# Side-chain preferences at a methyltransferase sheet edge

The binder covers an exposed β-strand edge, the loop leading into it and an adjoining, largely hydrophobic sheet face. The target sequence comes from the bifunctional cobalt-precorrin-7 (C(5))-methyltransferase/cobalt-precorrin-6B (C(15))-methyltransferase of Eubacteriales. All structures and binding effects are computed, not measured.

Target: MVCGSAPEACTDLPVPTHAFIGGSAGNMREILSLLLARNPRVRIVATAVSLESIAELTDCLTAFPFAETEVVSLQAARDRRAGGYHLMSGQNPIYIFTMQGGGEQT

Starting 93-residue minibinder: GEEIEEIEEIEDNEDFEIKLYKSKNGFLVRLVEKKKPLKSGKLPPSPDPQKEAMRRLLTGPPSHIISIEPSKEEALENAKIAAEVMKELAKNQ

Computed backbone of the complex, before any changes:
Amino acid sequence: MVCGSAPEACTDLPVPTHAFIGGSAGNMREILSLLLARNPRVRIVATAVSLESIAELTDCLTAFPFAETEVVSLQAARDRRAGGYHLMSGQNPIYIFTMQGGGEQT
Amino acid sequence: GEEIEEIEEIEDNEDFEIKLYKSKNGFLVRLVEKKKPLKSGKLPPSPDPQKEAMRRLLTGPPSHIISIEPSKEEALENAKIAAEVMKELAKNQ
């Protein structure tokens, strides 16, 4: 069986229970597949700000057997000084993808 | 396999440790709880997107957390935020 074979025996790190994915590298599907293979109950949170990363993560929500998923969009604005005024400047929205592995399926 | 090199200890206290590693796929931040898992859901939602993302990660029984980042700078920032959230969780137990 692949699990517990030579490739995983070469890793120095224990199997994670939680994973945060901050930057998209275009390899999201491979990363999620590896995490779930090592721990079917892993909890994953990924952030995305580009349309490409959002689309990739959206596809992944249905490609894997997550027990629960949630997507929220948060947007912040900060002020800047312009003469005697404070003007609000919005920041790009950040999408937060939460994905909970459900464990092994029968 | 891939070689993973420990390059920095970011935090080490009685409740948890955080270490930074370098790999082929970028940088890894590993957080390990040393004691009974901190109670999830104790912190209120945050309007700061990065802190809220970390809060949502740490809901549930956390014991071993890994962060996958494309750059050292992003990994260190994530580790700092993780340490802040973990310290807040420890205070609220």
């Amino acid at each position: 069986m692949v699990c517990g074979s030579a490739p995983e025996a070469c890793t120095d790190l224990p199997v994670p229970t939680h994973a945060f994915i901050g930057g998209s590298a275009g390899n999201m599907r491979e990363i999620l597949s590896l995490l779930l293979a090592r721990n079917p109950r892993v909890r994953i949170v990924a952030t995305a700000v580009s349309l490409e990363s959002i689309a990739e993560l959206t596809d992944c929500l249905t490609a894997f057997p997550f027990a629960e998923t949630e997507v929220v969009s948060l947007q912040a604005a900060r002020d800047r000084r312009a003469g005697g005024y404070h003007l609000m400047s919005g920041q790009n929205p950040i999408y937060i993808f939460t994905m909970q592995g459900g464990g092994e399926q029968t | 396999g891939e070689e993973i090199e420990e390059i920095e200890e970011i935090e080490d206290n009685e409740d948890f440790e955080i270490k930074l590693y370098k790999s082929k796929n970028g940088f890894l931040v590993r957080l390990v709880e040393k004691k009974k898992p901190l109670k999830s859901g104790k912190l209120p939602p945050s309007p700061d997107p990065q802190k809220e993302a970390m809060r949502r990660l740490l809901t549930g029984p956390p014991s071993h957390i890994i962060s996958i980042e494309p750059s050292k700078e992003e990994a260190l920032e994530n580790a700092k935020i993780a340490a802040e959230v973990m310290k807040e969780l420890a205070k609220n137990q």

Binder strand 4 pairs with the target backbone between T17 and G22, while binder helix 1 lies across the sheet face. Each step makes substitutions in the incumbent, the best design so far.

## The paired strand and its approach loop

Step 1, S23->A + P62->I, raises predicted affinity sharply. Loop residue P62 only grazes target T17 and H18, whereas I62 packs against H18, and binder T59 gains a backbone hydrogen bond there. Position 23 has no steady contact in either form, so a better-seated loop is the likelier cause, though neither substitution is isolated. Both carry forward.

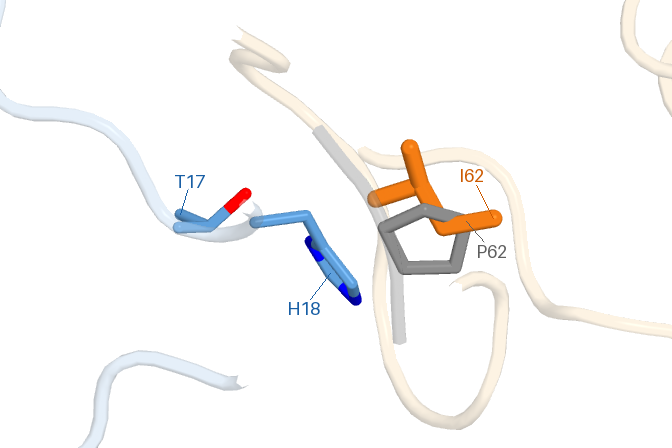
P62->I beside target T17 and H18, with the old side chain gray, the new one orange and target residues blue. In every panel, a dashed line is a polar contact in that particular model; the text counts only contacts that most of the models share.

In step 2, R56->K + H64->S leaves predicted affinity essentially unchanged. Lysine in helix 1 preserves the salt bridge to target E70. Serine gives up contacts with target P14 and V15 but retains the strand pairing, suggesting that the histidine ring is dispensable. The incumbent stays.

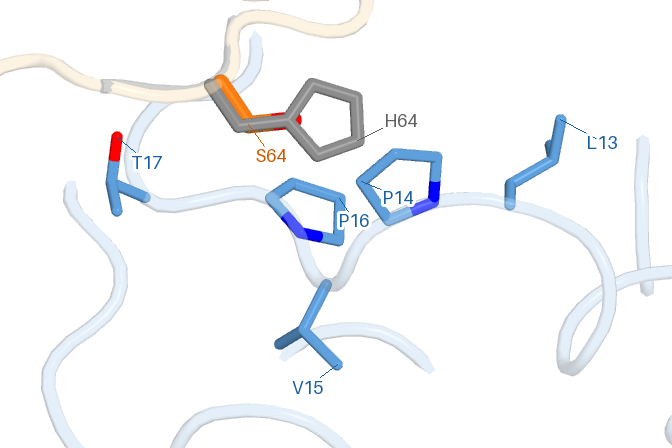
H64->S beside target L13 through T17.

Step 3, M54->F + R56->K + H64->S + I65->V, is superior by the score and becomes the incumbent. In helix 1, F54 reaches target F20, where methionine had no steady contact, while V65 still rests on target H18. Because the other pair was neutral in step 2, the gain probably comes from the new aromatic packing, the smaller strand residue or both.

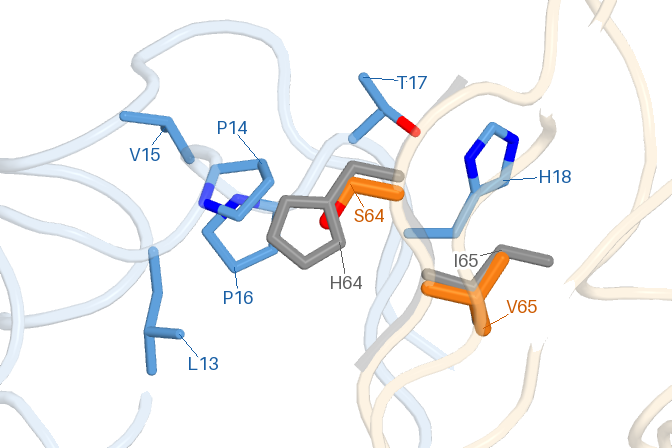
H64->S + I65->V beside target L13 through H18.

Predicted affinity falls in step 4 with E52->W + I62->V + S64->D + N78->Y. The shorter V62 nearly loses target H18. From helix 2, Y78 meets target F20, but binder F54 leaves it. W52 keeps the same partners and D64 adds target P16, apparently without offsetting the losses.

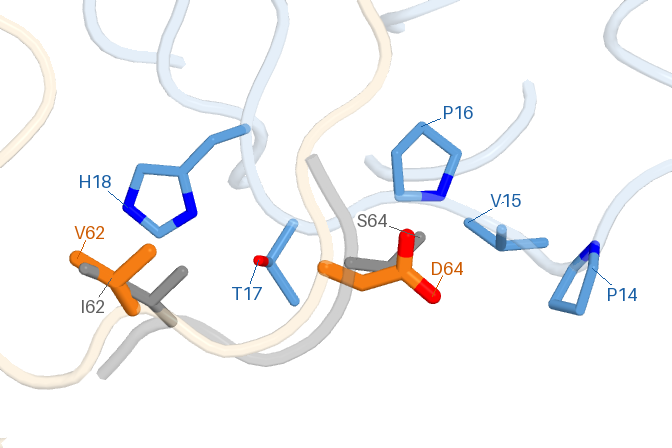
S64->D + I62->V beside target P14 through H18.

With E52->R + P61->F + V65->F + E69->L in step 5, the modelled interface deteriorates markedly. R52 loses target I96, and F61 remains peripheral. F65 spreads onto target F20 as binder positions 54 and 69 leave it, which may reflect crowding around that ring.

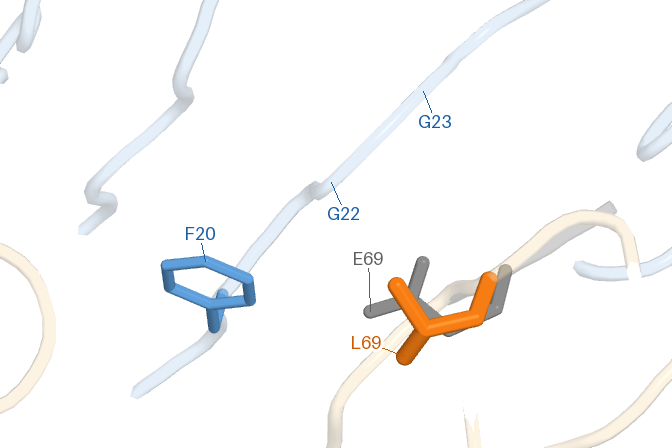
E69->L beside target F20, G22 and G23.

Step 6, I66->F + S67->N, is inferior by the score. On strand 4, F66 exchanges target A19 for L13, and N67 adds a hydrogen bond to the target F20 backbone. The binder shifts, however, and its R30 loses a hydrogen bond to target P14. The larger ring may fit poorly beside the paired strands.

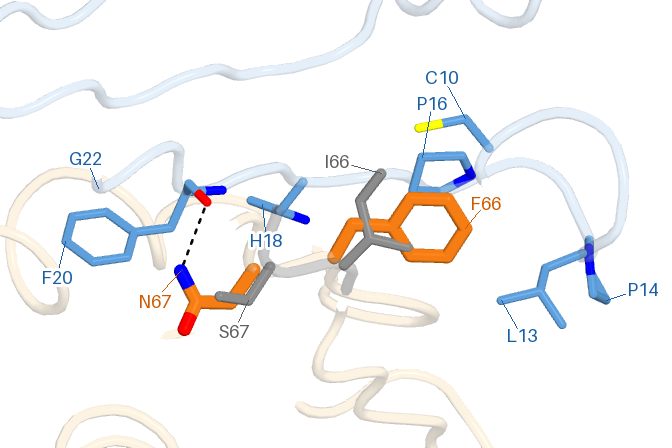
I66->F + S67->N near target L13, P16, H18 and F20.

In step 7, L28->Q + S63->A + S64->R + N78->Q gives much lower predicted affinity. Binder S63 and S64 previously made backbone hydrogen bonds to target T17, but the variant cannot be placed reliably, so contacts offer no explanation. Replacing leucine with a polar residue in strand 3 might disturb the binder's own fold.

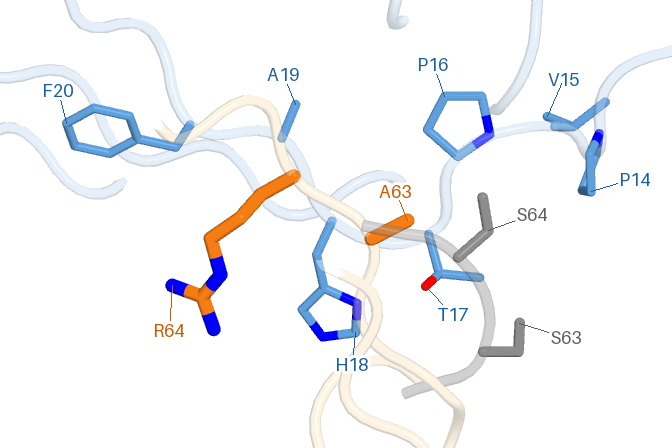
S64->R + S63->A overlaid on the incumbent's pose, beside target P14 through F20.

## The sheet face and the ends of the strand

Step 8, E2->A + P49->I, lowers predicted affinity. In helix 1, I49 keeps target I94 and adds L74, while the binder's N-terminal loop releases target A6 and its R30 loses the hydrogen bond to target P14. Those losses, or the loss of proline's rigidity, may outweigh the added packing.

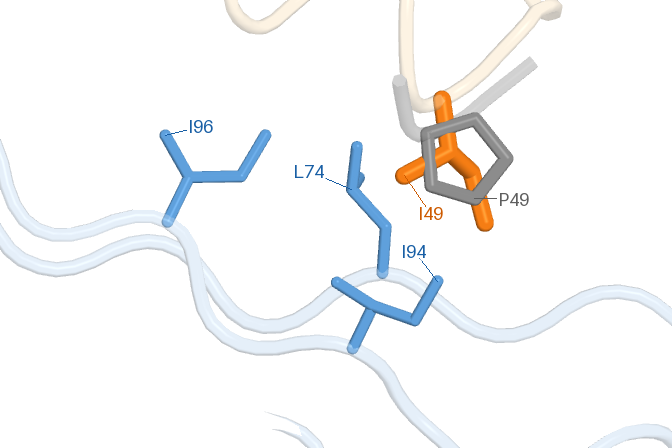
P49->I beside target L74, I94 and I96.

Predicted affinity falls steeply in step 9 with L58->A + P61->Q + S64->A + I68->F. Strand pairing survives at positions 64 and 68, but the new ring gains no packing. A58 loses a marginal contact with target H18, and binder T59 loses its hydrogen bond to target R43. These modest changes do not fully explain the drop.

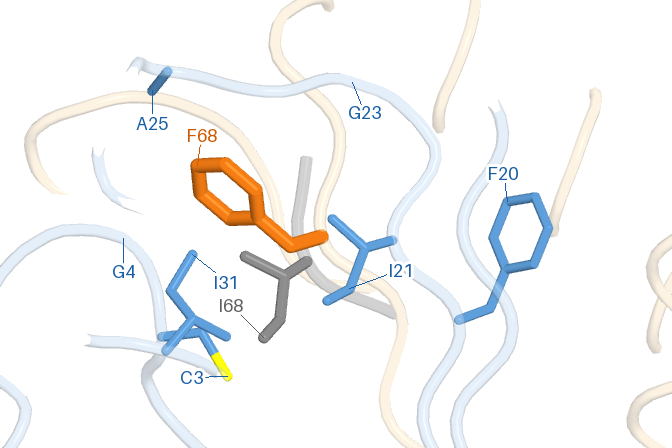
I68->F near target F20, I21, G23 and I31.

Step 10, Q50->S + A53->I + L57->V + S63->Y, is far inferior by the score. Binder L57 nestles among target H18, A19, F20 and R43 through V45, whereas valine reaches only V45. Y63 loses the backbone hydrogen bond to target T17, and the pose moves. Shortening this apparent anchor is a plausible cause, and β-branched residues at 53 and 57 also suit a helix poorly.

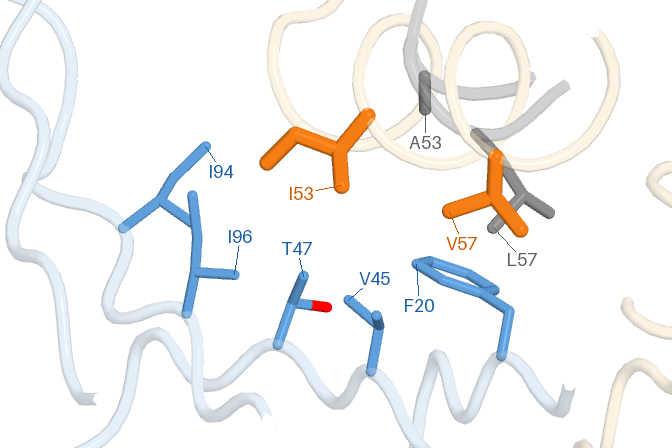
L57->V + A53->I near target F20, V45 and I96, with the incumbent overlaid on the new pose.

For S63->Q + E69->L in step 11, predicted affinity holds about level. Q63 keeps its backbone hydrogen bond to target T17 and adds packing there, while L69 trades target F20 for G22. Both positions seem tolerant of these residues, but the pair is not adopted.

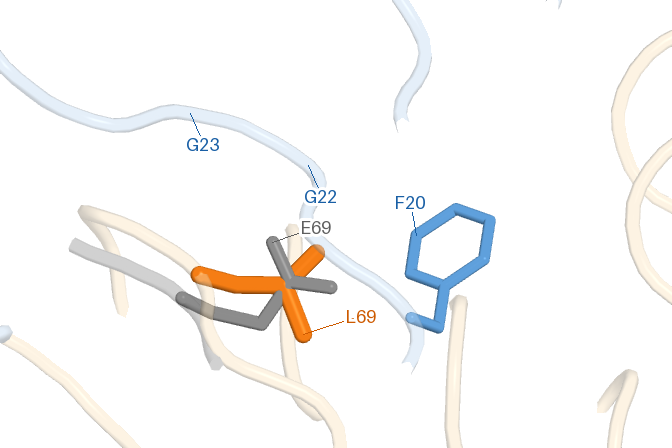
E69->L near target F20, G22 and G23.

The modelled interface deteriorates in step 12 with A53->L + N78->R. L53 adds target F20 and T47 to its contact with I96, and R78 also meets F20. However, binder P49 and E52 lose target I94, L74 and I96, as though bulk at 53 props helix 1 off the sheet.

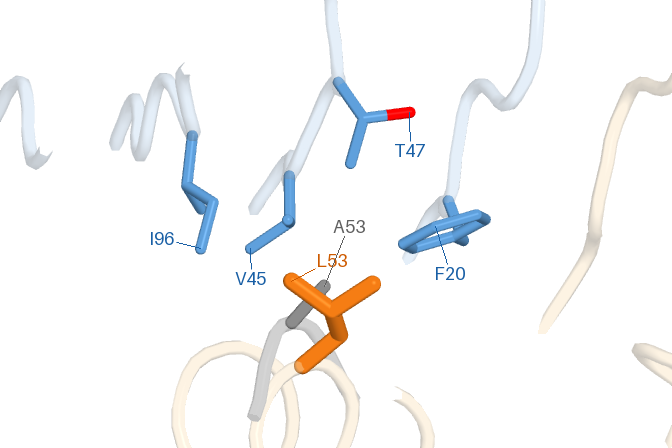
A53->L among target F20, V45, T47 and I96.

## The flanks of the paired strand

In step 13, R30->T + K56->L + S64->T + V65->G has lower predicted affinity. T30 in strand 3 loses the hydrogen bond to target P14, uncharged L56 cannot form the salt bridge to target E70, and G65 has no side chain to cover target H18. New packing between T64 and target P16 seems insufficient compensation.

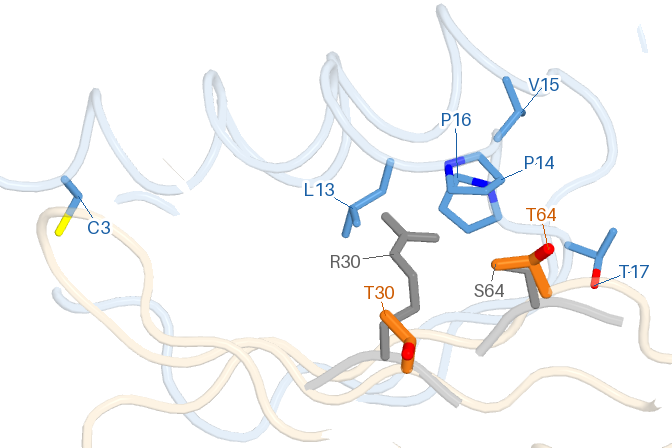
S64->T + R30->T near target L13 through T17.

Step 14, Y21->F + E52->P + I68->R + E69->D, sends predicted affinity far lower. In the incumbent, these positions contact target L13, L74, I96, F20 and G22, but the variant has no dependable bound model. Proline may disrupt helix 1, and arginine may be unwelcome near hydrophobic target I31, though both ideas are conjecture.

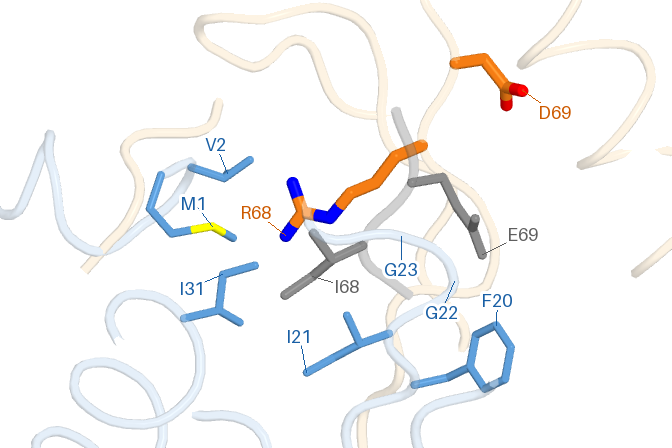
I68->R + E69->D overlaid on the incumbent's pose, near target F20 through G23 and I31.

## The surface around target F20

Predicted affinity is much lower for step 15, L28->F + Q50->K + A53->L + L57->M. Methionine keeps target A19, F20 and V45 but lacks leucine's packing against H18, R43 and I44. Binder P49 and E52 lose their sheet contacts as in step 12, strengthening the suspicion that L53 is too large.

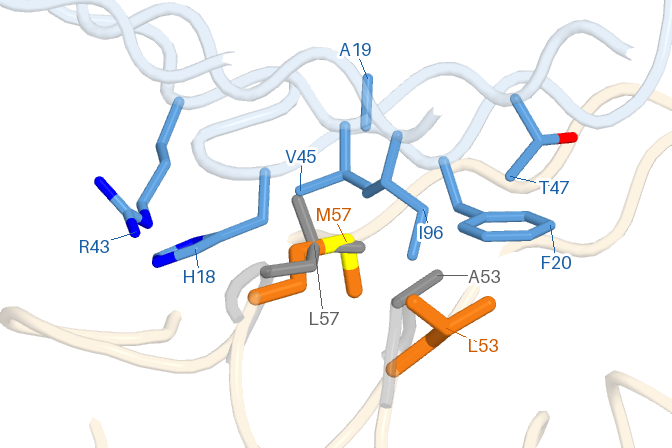
L57->M + A53->L near target H18, F20, V45 and I96.

In step 16, P49->Y + L57->H + I62->D + E69->S is far inferior by the score. No trustworthy pose emerges to compare with the old contacts. Binder L57 and I62 both packed against target H18, and burying polar replacements there would probably carry a desolvation cost, although the other substitutions may contribute.

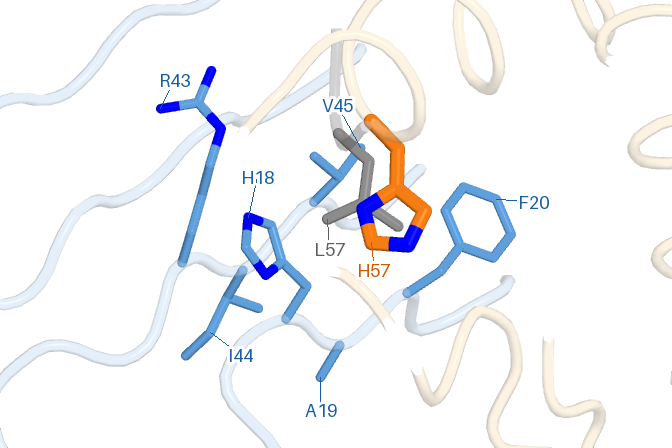
L57->H beside target H18 through F20 and R43 through V45.

With L28->I + S67->I in step 17, predicted affinity rises. Position 28 stays peripheral, brushing target S5 instead of C3. I67 contacts target F20 as serine did, but offers more nonpolar surface and favors strand geometry. Binder S64 gains a hydrogen bond to target P14, and binder E69 and P70 settle against target G22 and G23. A better-seated strand is plausible, though the substitutions are not tested separately. Both are kept.

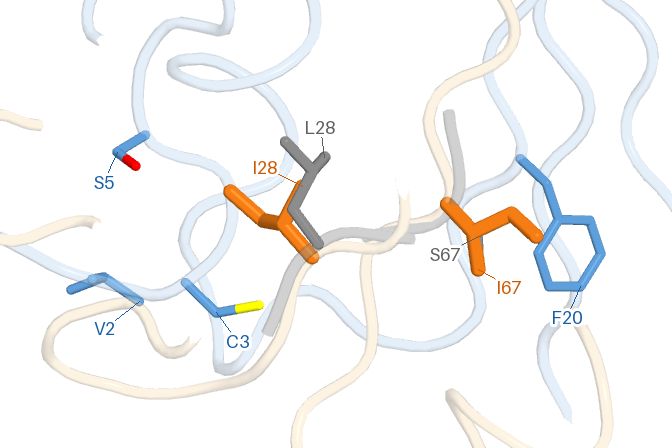
L28->I + S67->I near target V2, C3, S5 and F20.

## The whole interface

The best design combines steps 1, 3 and 17: S23->A + L28->I + M54->F + R56->K + P62->I + H64->S + I65->V + S67->I. Its interface is modelled with confidence, and its predicted affinity is far higher than that of the start.

Final design: GEEIEEIEEIEDNEDFEIKLYKAKNGFIVRLVEKKKPLKSGKLPPSPDPQKEAFRKLLTGPISSVIIIEPSKEEALENAKIAAEVMKELAKNQ

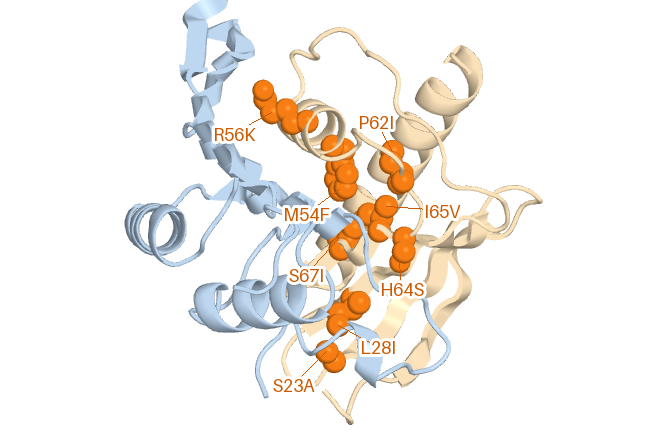
The final complex, with the target pale blue, the binder pale orange and side chains that differ from the start as orange spheres.

The predictions favor a binder strand whose positions 64, 66 and 68 pair with the target backbone from T17 to G22. Serine suffices at 64, with β-branched hydrophobic residues at 65 through 68. They also favor nonpolar cover for the target's rings, with binder I62 and V65 on H18, and binder F54 and I67 on F20.

On helix 1, the preferred arrangement is leucine at 57 as the anchor, a small alanine at 53 and a positive charge at 56 facing target E70. Binder R30 and T59 supply flanking hydrogen bonds.

The predictions disfavor designs that replace L57, enlarge A53, put aromatic rings at 65, 66 or 68, or bring charge to 62 or 68. These cautions come from combined substitutions, so individual blame is uncertain, but added contacts repeatedly fail to help when established packing and hydrogen bonds are lost.